Mutating a nanobody against an alphaproteobacterial aminotransferase

A glutamate projects from a helix of the target, placing a negative charge beside a patch of small, mostly nonpolar side chains. The target is an aminotransferase class I/II-fold pyridoxal phosphate-dependent enzyme from Alphaproteobacteria, and the binder is a 118-residue nanobody. Every structure and effect described here comes from computational prediction, and none is measured.

Target sequence: PLIRAFEKIRNHFGMNRTAQVAALAALEDQQYLAQVVDQVRASRATIAGVAKDHGLTALPSATNFVTVDMGGTGDLARAMVAALARRGVFVRMPFVAPQDRCIRVSCGTDADMAVLAEHFGAALEDARGTAQG

Starting nanobody: EVQLQASGGGLVQPGGSLRLSCAASGITGKILSSSWYRQAPGKQREVVATIYSSGFKTYQDSVEGRFTISRDMAKNTVYLQMNSLKPEDTAVYFCNALIKDGGVQTYWGQGTQVTVSS

This is the structural model for those sequences.
Amino acid sequence: PLIRAFEKIRNHFGMNRTAQVAALAALEDQQYLAQVVDQVRASRATIAGVAKDHGLTALPSATNFVTVDMGGTGDLARAMVAALARRGVFVRMPFVAPQDRCIRVSCGTDADMAVLAEHFGAALEDARGTAQG
Amino acid sequence: EVQLQASGGGLVQPGGSLRLSCAASGITGKILSSSWYRQAPGKQREVVATIYSSGFKTYQDSVEGRFTISRDMAKNTVYLQMNSLKPEDTAVYFCNALIKDGGVQTYWGQGTQVTVSS
């Protein structure tokens, strides 16, 4: 009975050392991927929340970026891209015609999100001033 | 040199409340954000709440509605009000600050133990 139990345990873990190391590495990769997924989810929530806090709409997303509707013309979106860029925040415009009034904000690190949250309001004020003038 | 001092942990019954404090000293730059993290035994450290320099706040889903992050700018102190505590909130809680002073650096406080048990 003891020998049988030992063989059952060994057969369950009957991998050689190379396979055991590979299995541990794969498990560590899964934990890392889970952390990245959580960071992206938190980053999406931050971007959407910052936009909403300033009266803008964030489109639903399951990707590594958030599309924010600027609520105006393409001129406003372009002014916002420029205003954010002057503050070190780099975003893109979608290529989806005819709705060029949005910006795409990539998910990022905690530092990236802190910079976005710090500068979004001032960039928006600048962008609105430019589009009106 | 920047130092963060976390305090306010303790033993509390389920349904109870605690208020954690994180006092910052030695700051010569701008605090971009302050966060509370927690780590339960055998688990990875996870973010609980963040307050940004703009005043915008974020929360982990499991604590939203129960925990409130806030700050006192005059005291350079960040708070975490924890209400309706549950056993799963048991962890060591750490505060963290992201500070720009030439470059951007992250600073961590020492942990404070929160135990929620009957």

Numbering is sequential along each chain, with no antibody scheme applied. The glutamate is target E118, which initially forms a salt bridge with binder K30 in CDR1 and a hydrogen bond with S53 in CDR2. Also in CDR2, Y52 rests on target T46, M113, A114 and A117, with F56 and T58 on the target's surface nearby. Binder L98 in CDR3 touches target A111, and framework Y37 hydrogen bonds to target D110. Each variant is compared with its parent, the best design up to that point.

Is the variant carrying K30P and S53V expected to keep, gain or lose binding?

Result: It is likely to lose binding. Both original side chains engage target E118, and neither proline nor valine can supply those polar bonds. The variant cannot be placed reliably on the target, and the two mutations' effects cannot be separated. Both are dropped.

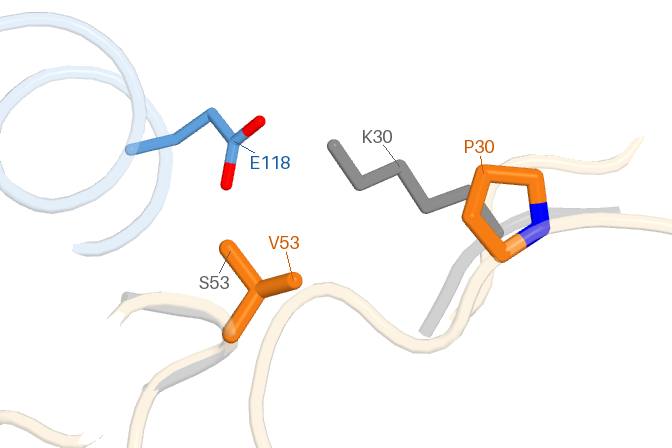
Binder K30P and S53V near target E118, overlaid on the parent's pose, with old side chains gray, new ones orange and target residues blue. Throughout, dashed lines are the polar contacts of just the one model drawn; the text follows the consensus of the predictions, so the two can differ.

How would K30G alone change the binder's engagement with the target?

Result: It weakens predicted engagement. Glycine removes the CDR1 side chain that pairs with target E118, and no dependable binding position emerges. The missing salt bridge is a plausible cause, though glycine may also loosen the loop. K30 stays.

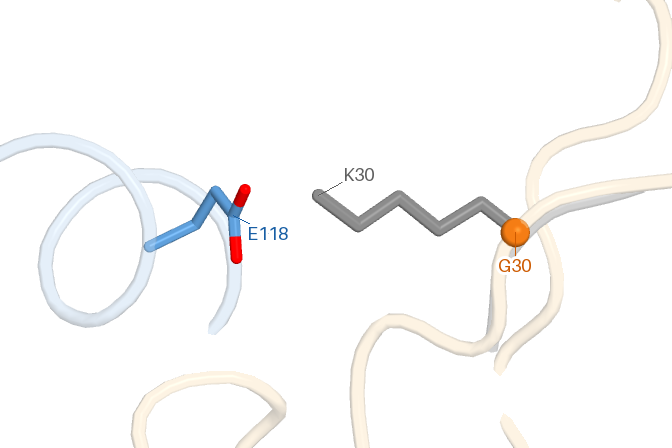
Binder K30G beside target E118, overlaid on the parent's pose.

Do S54T and T58V, both in CDR2, compromise recognition of the target?

Result: No, predicted recognition improves greatly. Binder S54 only grazes target A117 and E118, whereas T54 settles against E118. At position 58, valine replaces threonine's hydroxyl with a methyl, keeping the contact with target T46 and adding A45. Framework V47 also gains a backbone hydrogen bond to target D38 and a contact with A42. Closer packing may explain the gain, but neither mutation can take sole credit. Both enter the new parent.

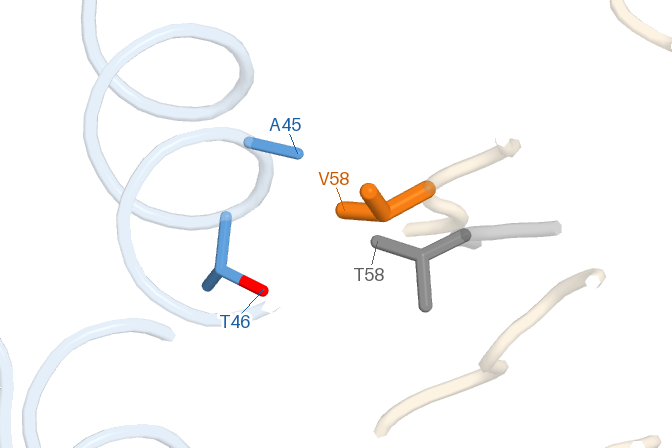
Binder T58V with target A45 and T46.

Would K30N help or hurt the interaction with the target?

Result: It is predicted to hurt badly. Asparagine is polar, but it lacks the length and charge that lysine brings to target E118, and the modelled complex becomes uncertain. Hydrogen-bonding ability alone appears insufficient at this CDR1 position. The parent is unchanged.

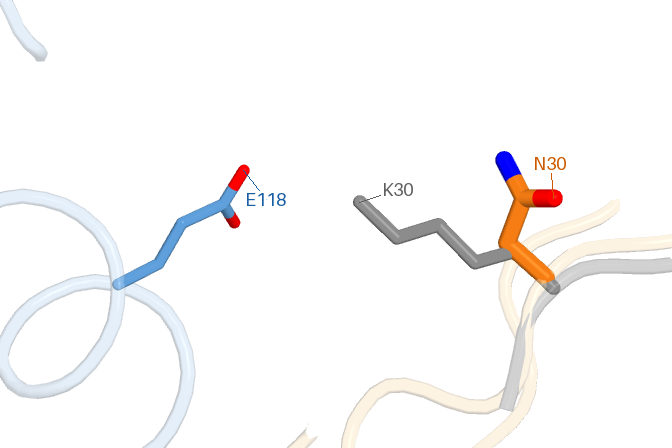
Binder K30N with target E118.

If you tried L32F in CDR1 with F56W in CDR2, what outcome would you anticipate?

Result: A steep decline in predicted binding. In the parent, L32 touches target A114, and F56 lies across target G49, V50 and D53. Both replacements are bulkier and may crowd these helical surfaces, but no trustworthy arrangement is available to confirm this. Neither is kept.

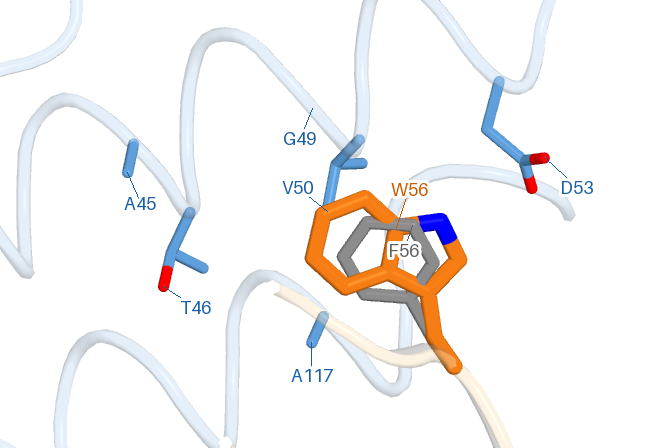
Binder F56W, overlaid on the parent's pose, with target A45, T46, G49, V50, D53 and A117.

True or false: a variant with the CDR2 mutations F56L and V58L would outperform the parent.

Result: False, it is predicted to underperform. Binder L56 meets the same target residues as F56, while position 58 shifts from target A45 and T46 to T46 and G49. Binder S53 gains a hydrogen bond to target E118, and binder V104 reaches A111, but framework V47 loses its hold on target D38 and A42. Framework E46 also moves away from the like-charged D38. The nanobody seems to shift at a net cost, and both mutations are discarded.

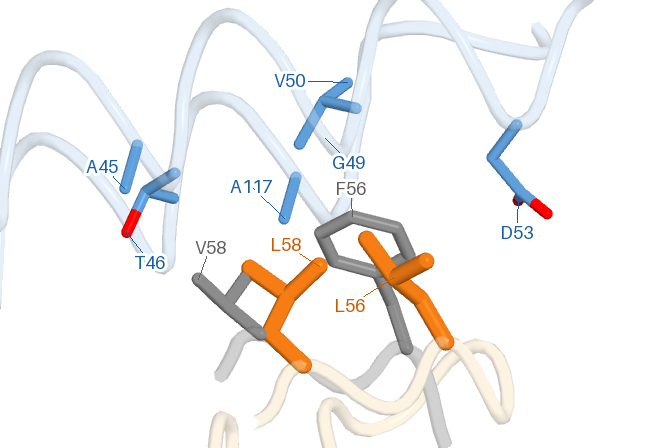
Binder F56L and V58L with target A45, T46, G49, V50, D53 and A117.

Should a variant combining L32I and F56W keep, gain or lose binding?

Result: It is expected to lose a great deal. The parent's contacts, L32 with target A114 and F56 with target G49, V50 and D53, give way to an unresolved interface. Tryptophan is a reasonable suspect because both variants containing it fare poorly, but each also alters binder L32. The parent stands.

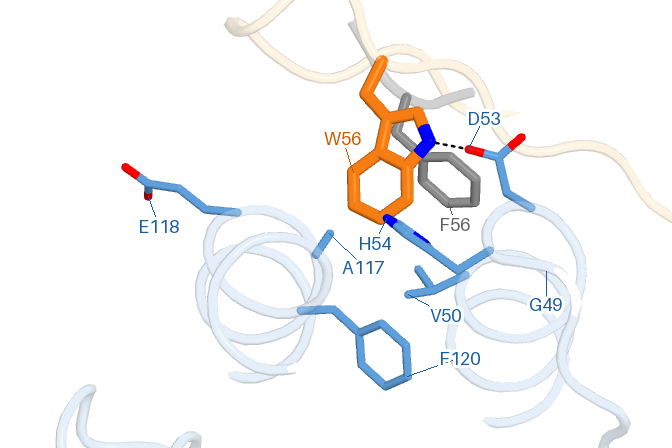
Binder F56W with target G49, V50, D53, H54, A117, E118 and F120.

How would L98Y in CDR3 alter engagement with the target?

Result: It sharply weakens modelled engagement. Binder L98 sits against target D110 and A111, whereas the tyrosine variant finds no convincing placement. A long, rigid ring may simply need more room than this spot offers. The mutation is not retained.

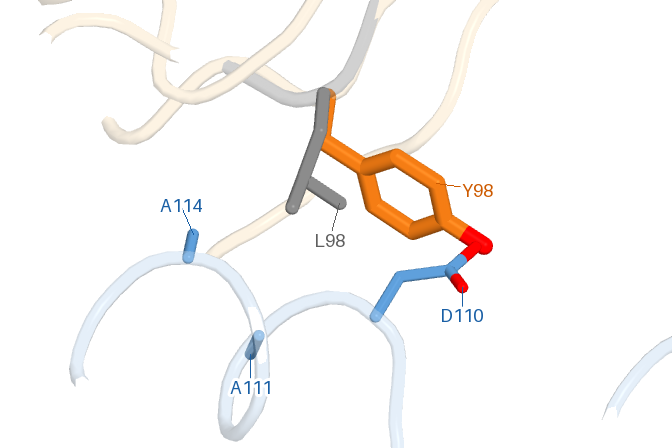
Binder L98Y, overlaid on the parent's pose, with target D110, A111 and A114.

Does K100R in CDR3 compromise recognition of the target?

Result: No, recognition is predicted to improve. Binder K100 has no consistent partner, but R100 forms a salt bridge with target E118. Arginine's longer reach and broad guanidinium group probably make the carboxylate easier to engage. Although binder V47 loses its contact with target A42, this variant becomes the parent.

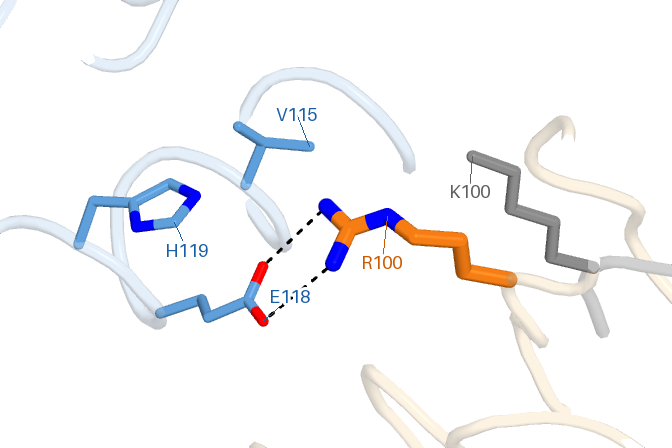
Binder K100R with target V115, E118 and H119.

Would T106I, also in CDR3, help or hurt the interaction?

Result: It hurts the computed interaction severely. Neither threonine nor isoleucine makes a lasting contact with the target here, so the contacts do not explain the loss. T106 is kept.

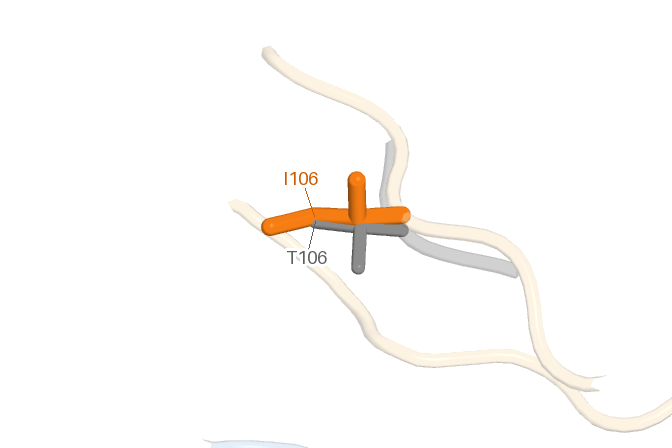
Binder T106I, with no target residue close enough to be drawn.

If you introduced K30E, what would you expect for binding?

Result: A large predicted decline. The CDR1 salt bridge disappears, and a negative side chain now lies close to target E118. Replacing attraction with repulsion is the likely cause, consistent with the losses when this position is made neutral. The parent keeps its lysine.

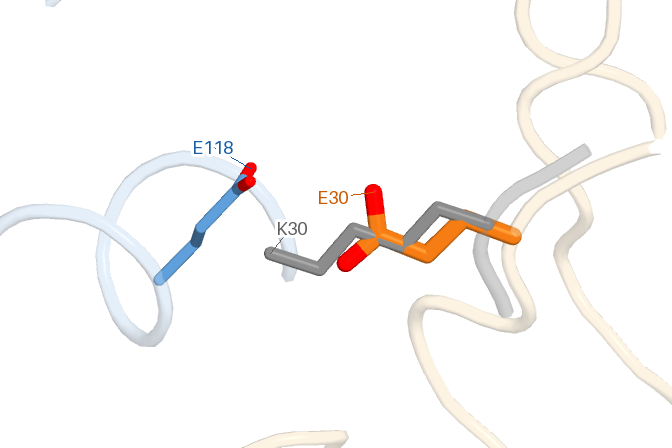
Binder K30E with target E118.

True or false: the L98V variant would outperform the parent in binding.

Result: True, and by a wide predicted margin. Valine preserves leucine's contacts with target D110 and A111 and adds A114. In the framework, Y37 gains a hydrogen bond to target Q39, while V47 gains a backbone hydrogen bond to target R41 and touches A42 again. A shorter CDR3 side chain may let the nanobody sit closer, which would also fit the poor showing of tyrosine. L98V is carried forward.

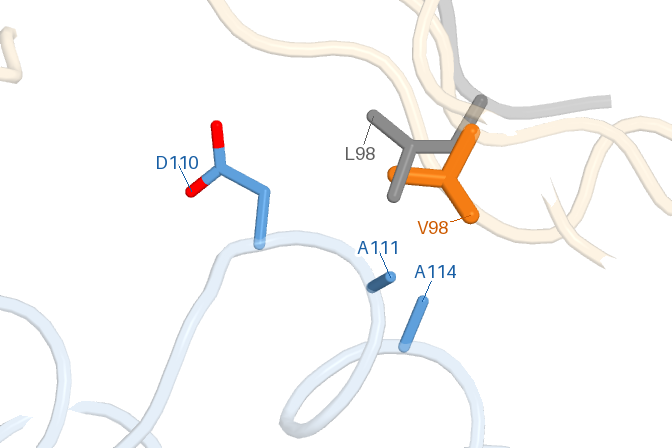
Binder L98V with target D110, A111 and A114.

How would R100E change engagement with the target?

Result: Predicted engagement becomes much weaker. The CDR3 salt bridge to target E118 is lost, and E100 finds no regular partner. Binder V47 also loses its backbone bond to target R41. New contacts from binder L32 and S53 to E118, and from binder Q44 to target Q31, do not compensate. Reversing the charge near E118 probably drives the loss, and R100 remains.

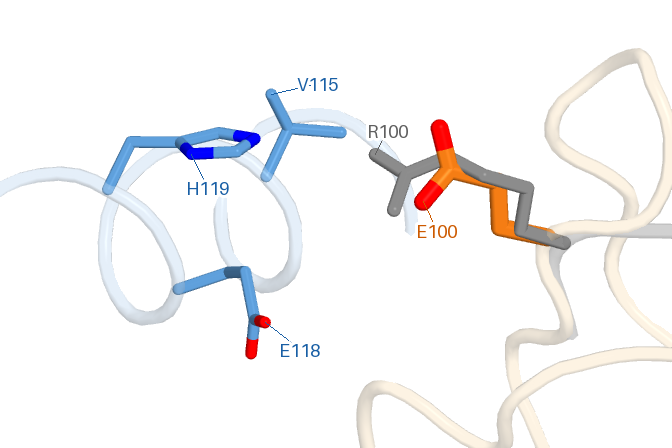
Binder R100E with target V115, E118 and H119.

Does T54S, which restores the starting residue in CDR2, compromise recognition?

Result: Yes, predicted recognition suffers. In this parent T54 only brushes target A117 and E118, and S54 makes no persistent contact, although binder V58 regains target T46. This reversal isolates a benefit from threonine in the present background, but such light contact explains little of it. T54 stays.

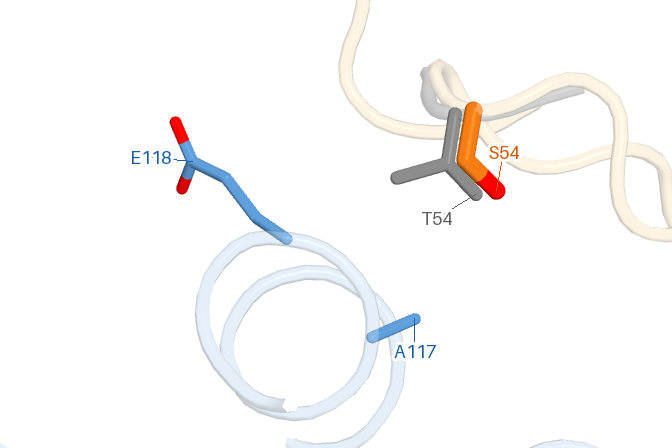
Binder T54S with target A117 and E118.

Would V104Y in CDR3 help or hurt the interaction?

Result: It is expected to hurt. Binder V104 nestles against target A111 and V115, whereas tyrosine retains only V115. Binder V58 picks up target T46 without offsetting the loss. Compact valine seems the better match for this small nonpolar patch, and it is retained.

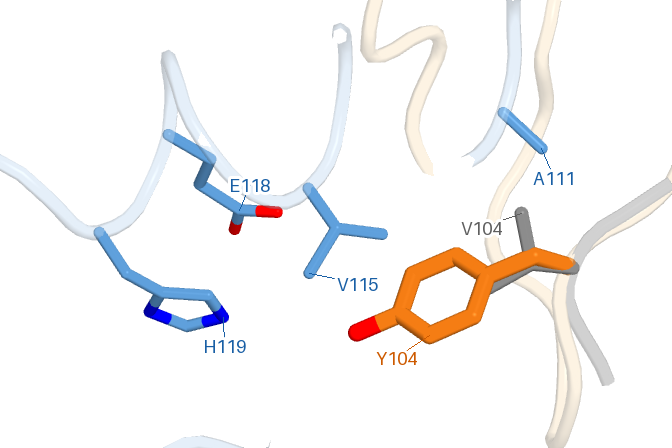
Binder V104Y with target A111, V115, E118 and H119.

If you tried K30R, what outcome for binding would you anticipate?

Result: Essentially no predicted change. Arginine forms a salt bridge with target E118 just as lysine does. Alongside the neutral and acidic replacements, this suggests that the CDR1 position needs a long, positive side chain and accepts either one. The parent stays as it is.

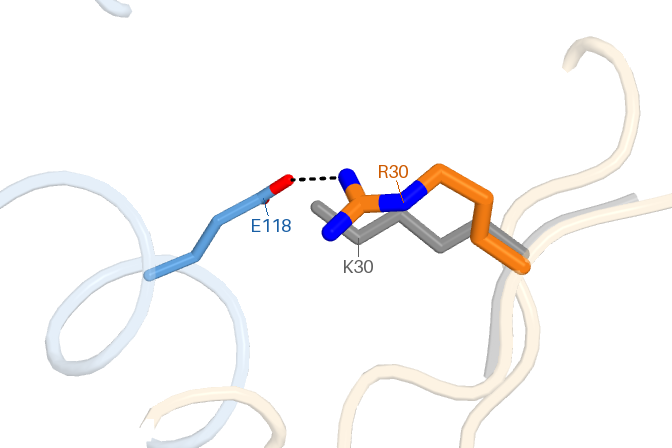
Binder K30R with target E118.

If you paired V58K in CDR2 with N96K in CDR3, how would binding respond?

Result: It is predicted to fall substantially. Binder V58 touches target A45, while K58 also lies against T46 and hydrogen bonds to T46 and the backbone of A42. Binder N96 hydrogen bonds to target D110, and K96 turns that into a salt bridge. However, binder Y37 loses its bond to target Q39 and binder Q44 leaves target A34, while binder E46 moves away from D38. Stripping water from the lysines or displacing the framework may cost more than the new bonds return. Neither mutation is tested alone, and neither is adopted.

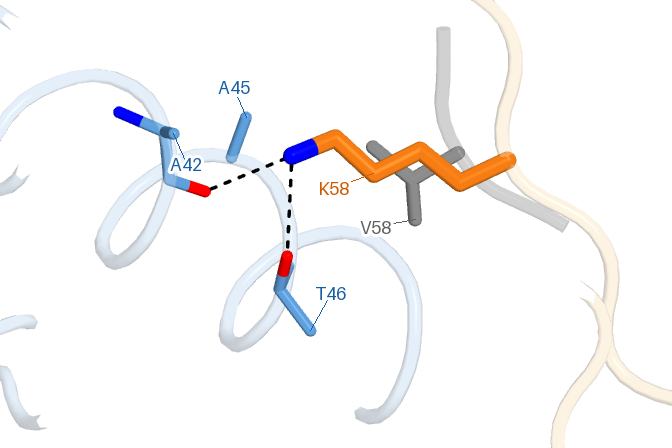
Binder V58K with target A42, A45 and T46.

The best design overall carries S54T, T58V, L98V and K100R. Its predicted binding is far better than that of the starting nanobody, and its interface is modelled with confidence.

Final nanobody: EVQLQASGGGLVQPGGSLRLSCAASGITGKILSSSWYRQAPGKQREVVATIYSTGFKVYQDSVEGRFTISRDMAKNTVYLQMNSLKPEDTAVYFCNAVIRDGGVQTYWGQGTQVTVSS

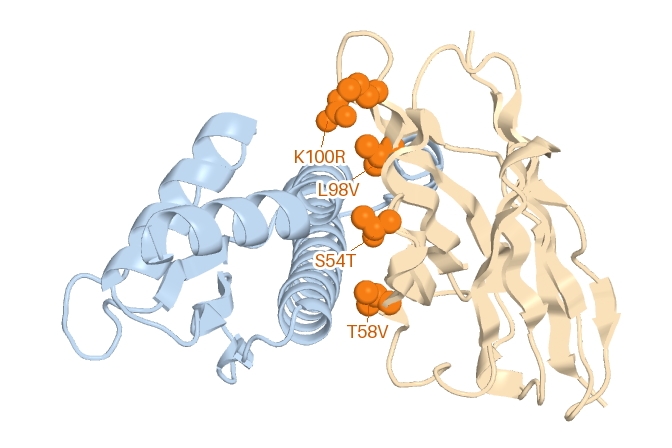
The whole final complex, with the target pale blue, the binder pale orange and side chains that differ from the start as orange spheres.

The predictions favor a binder that meets target E118 with positive charge: lysine or arginine at position 30 and arginine at 100. Around target A111, A114 and V115, they favor compact nonpolar side chains, with valine at binder positions 98 and 104. Threonine is preferred at 54 and 106, for reasons the contacts leave unclear. Binder L32, F56 and V58 provide further packing, though the evidence for each comes only from paired mutations.

The favored interface also keeps binder Y52 spanning target T46 and the helix bearing M113, and binder Y37 and N96 hydrogen bonded to target D110. Both large predicted gains coincide with new backbone bonds from framework V47, to target D38 and then R41. The predictions argue against neutral or acidic residues at binder position 30, an acid at 100, tyrosine at 98 or 104, and lysines at 58 and 96 together, however attractive their added bonds look.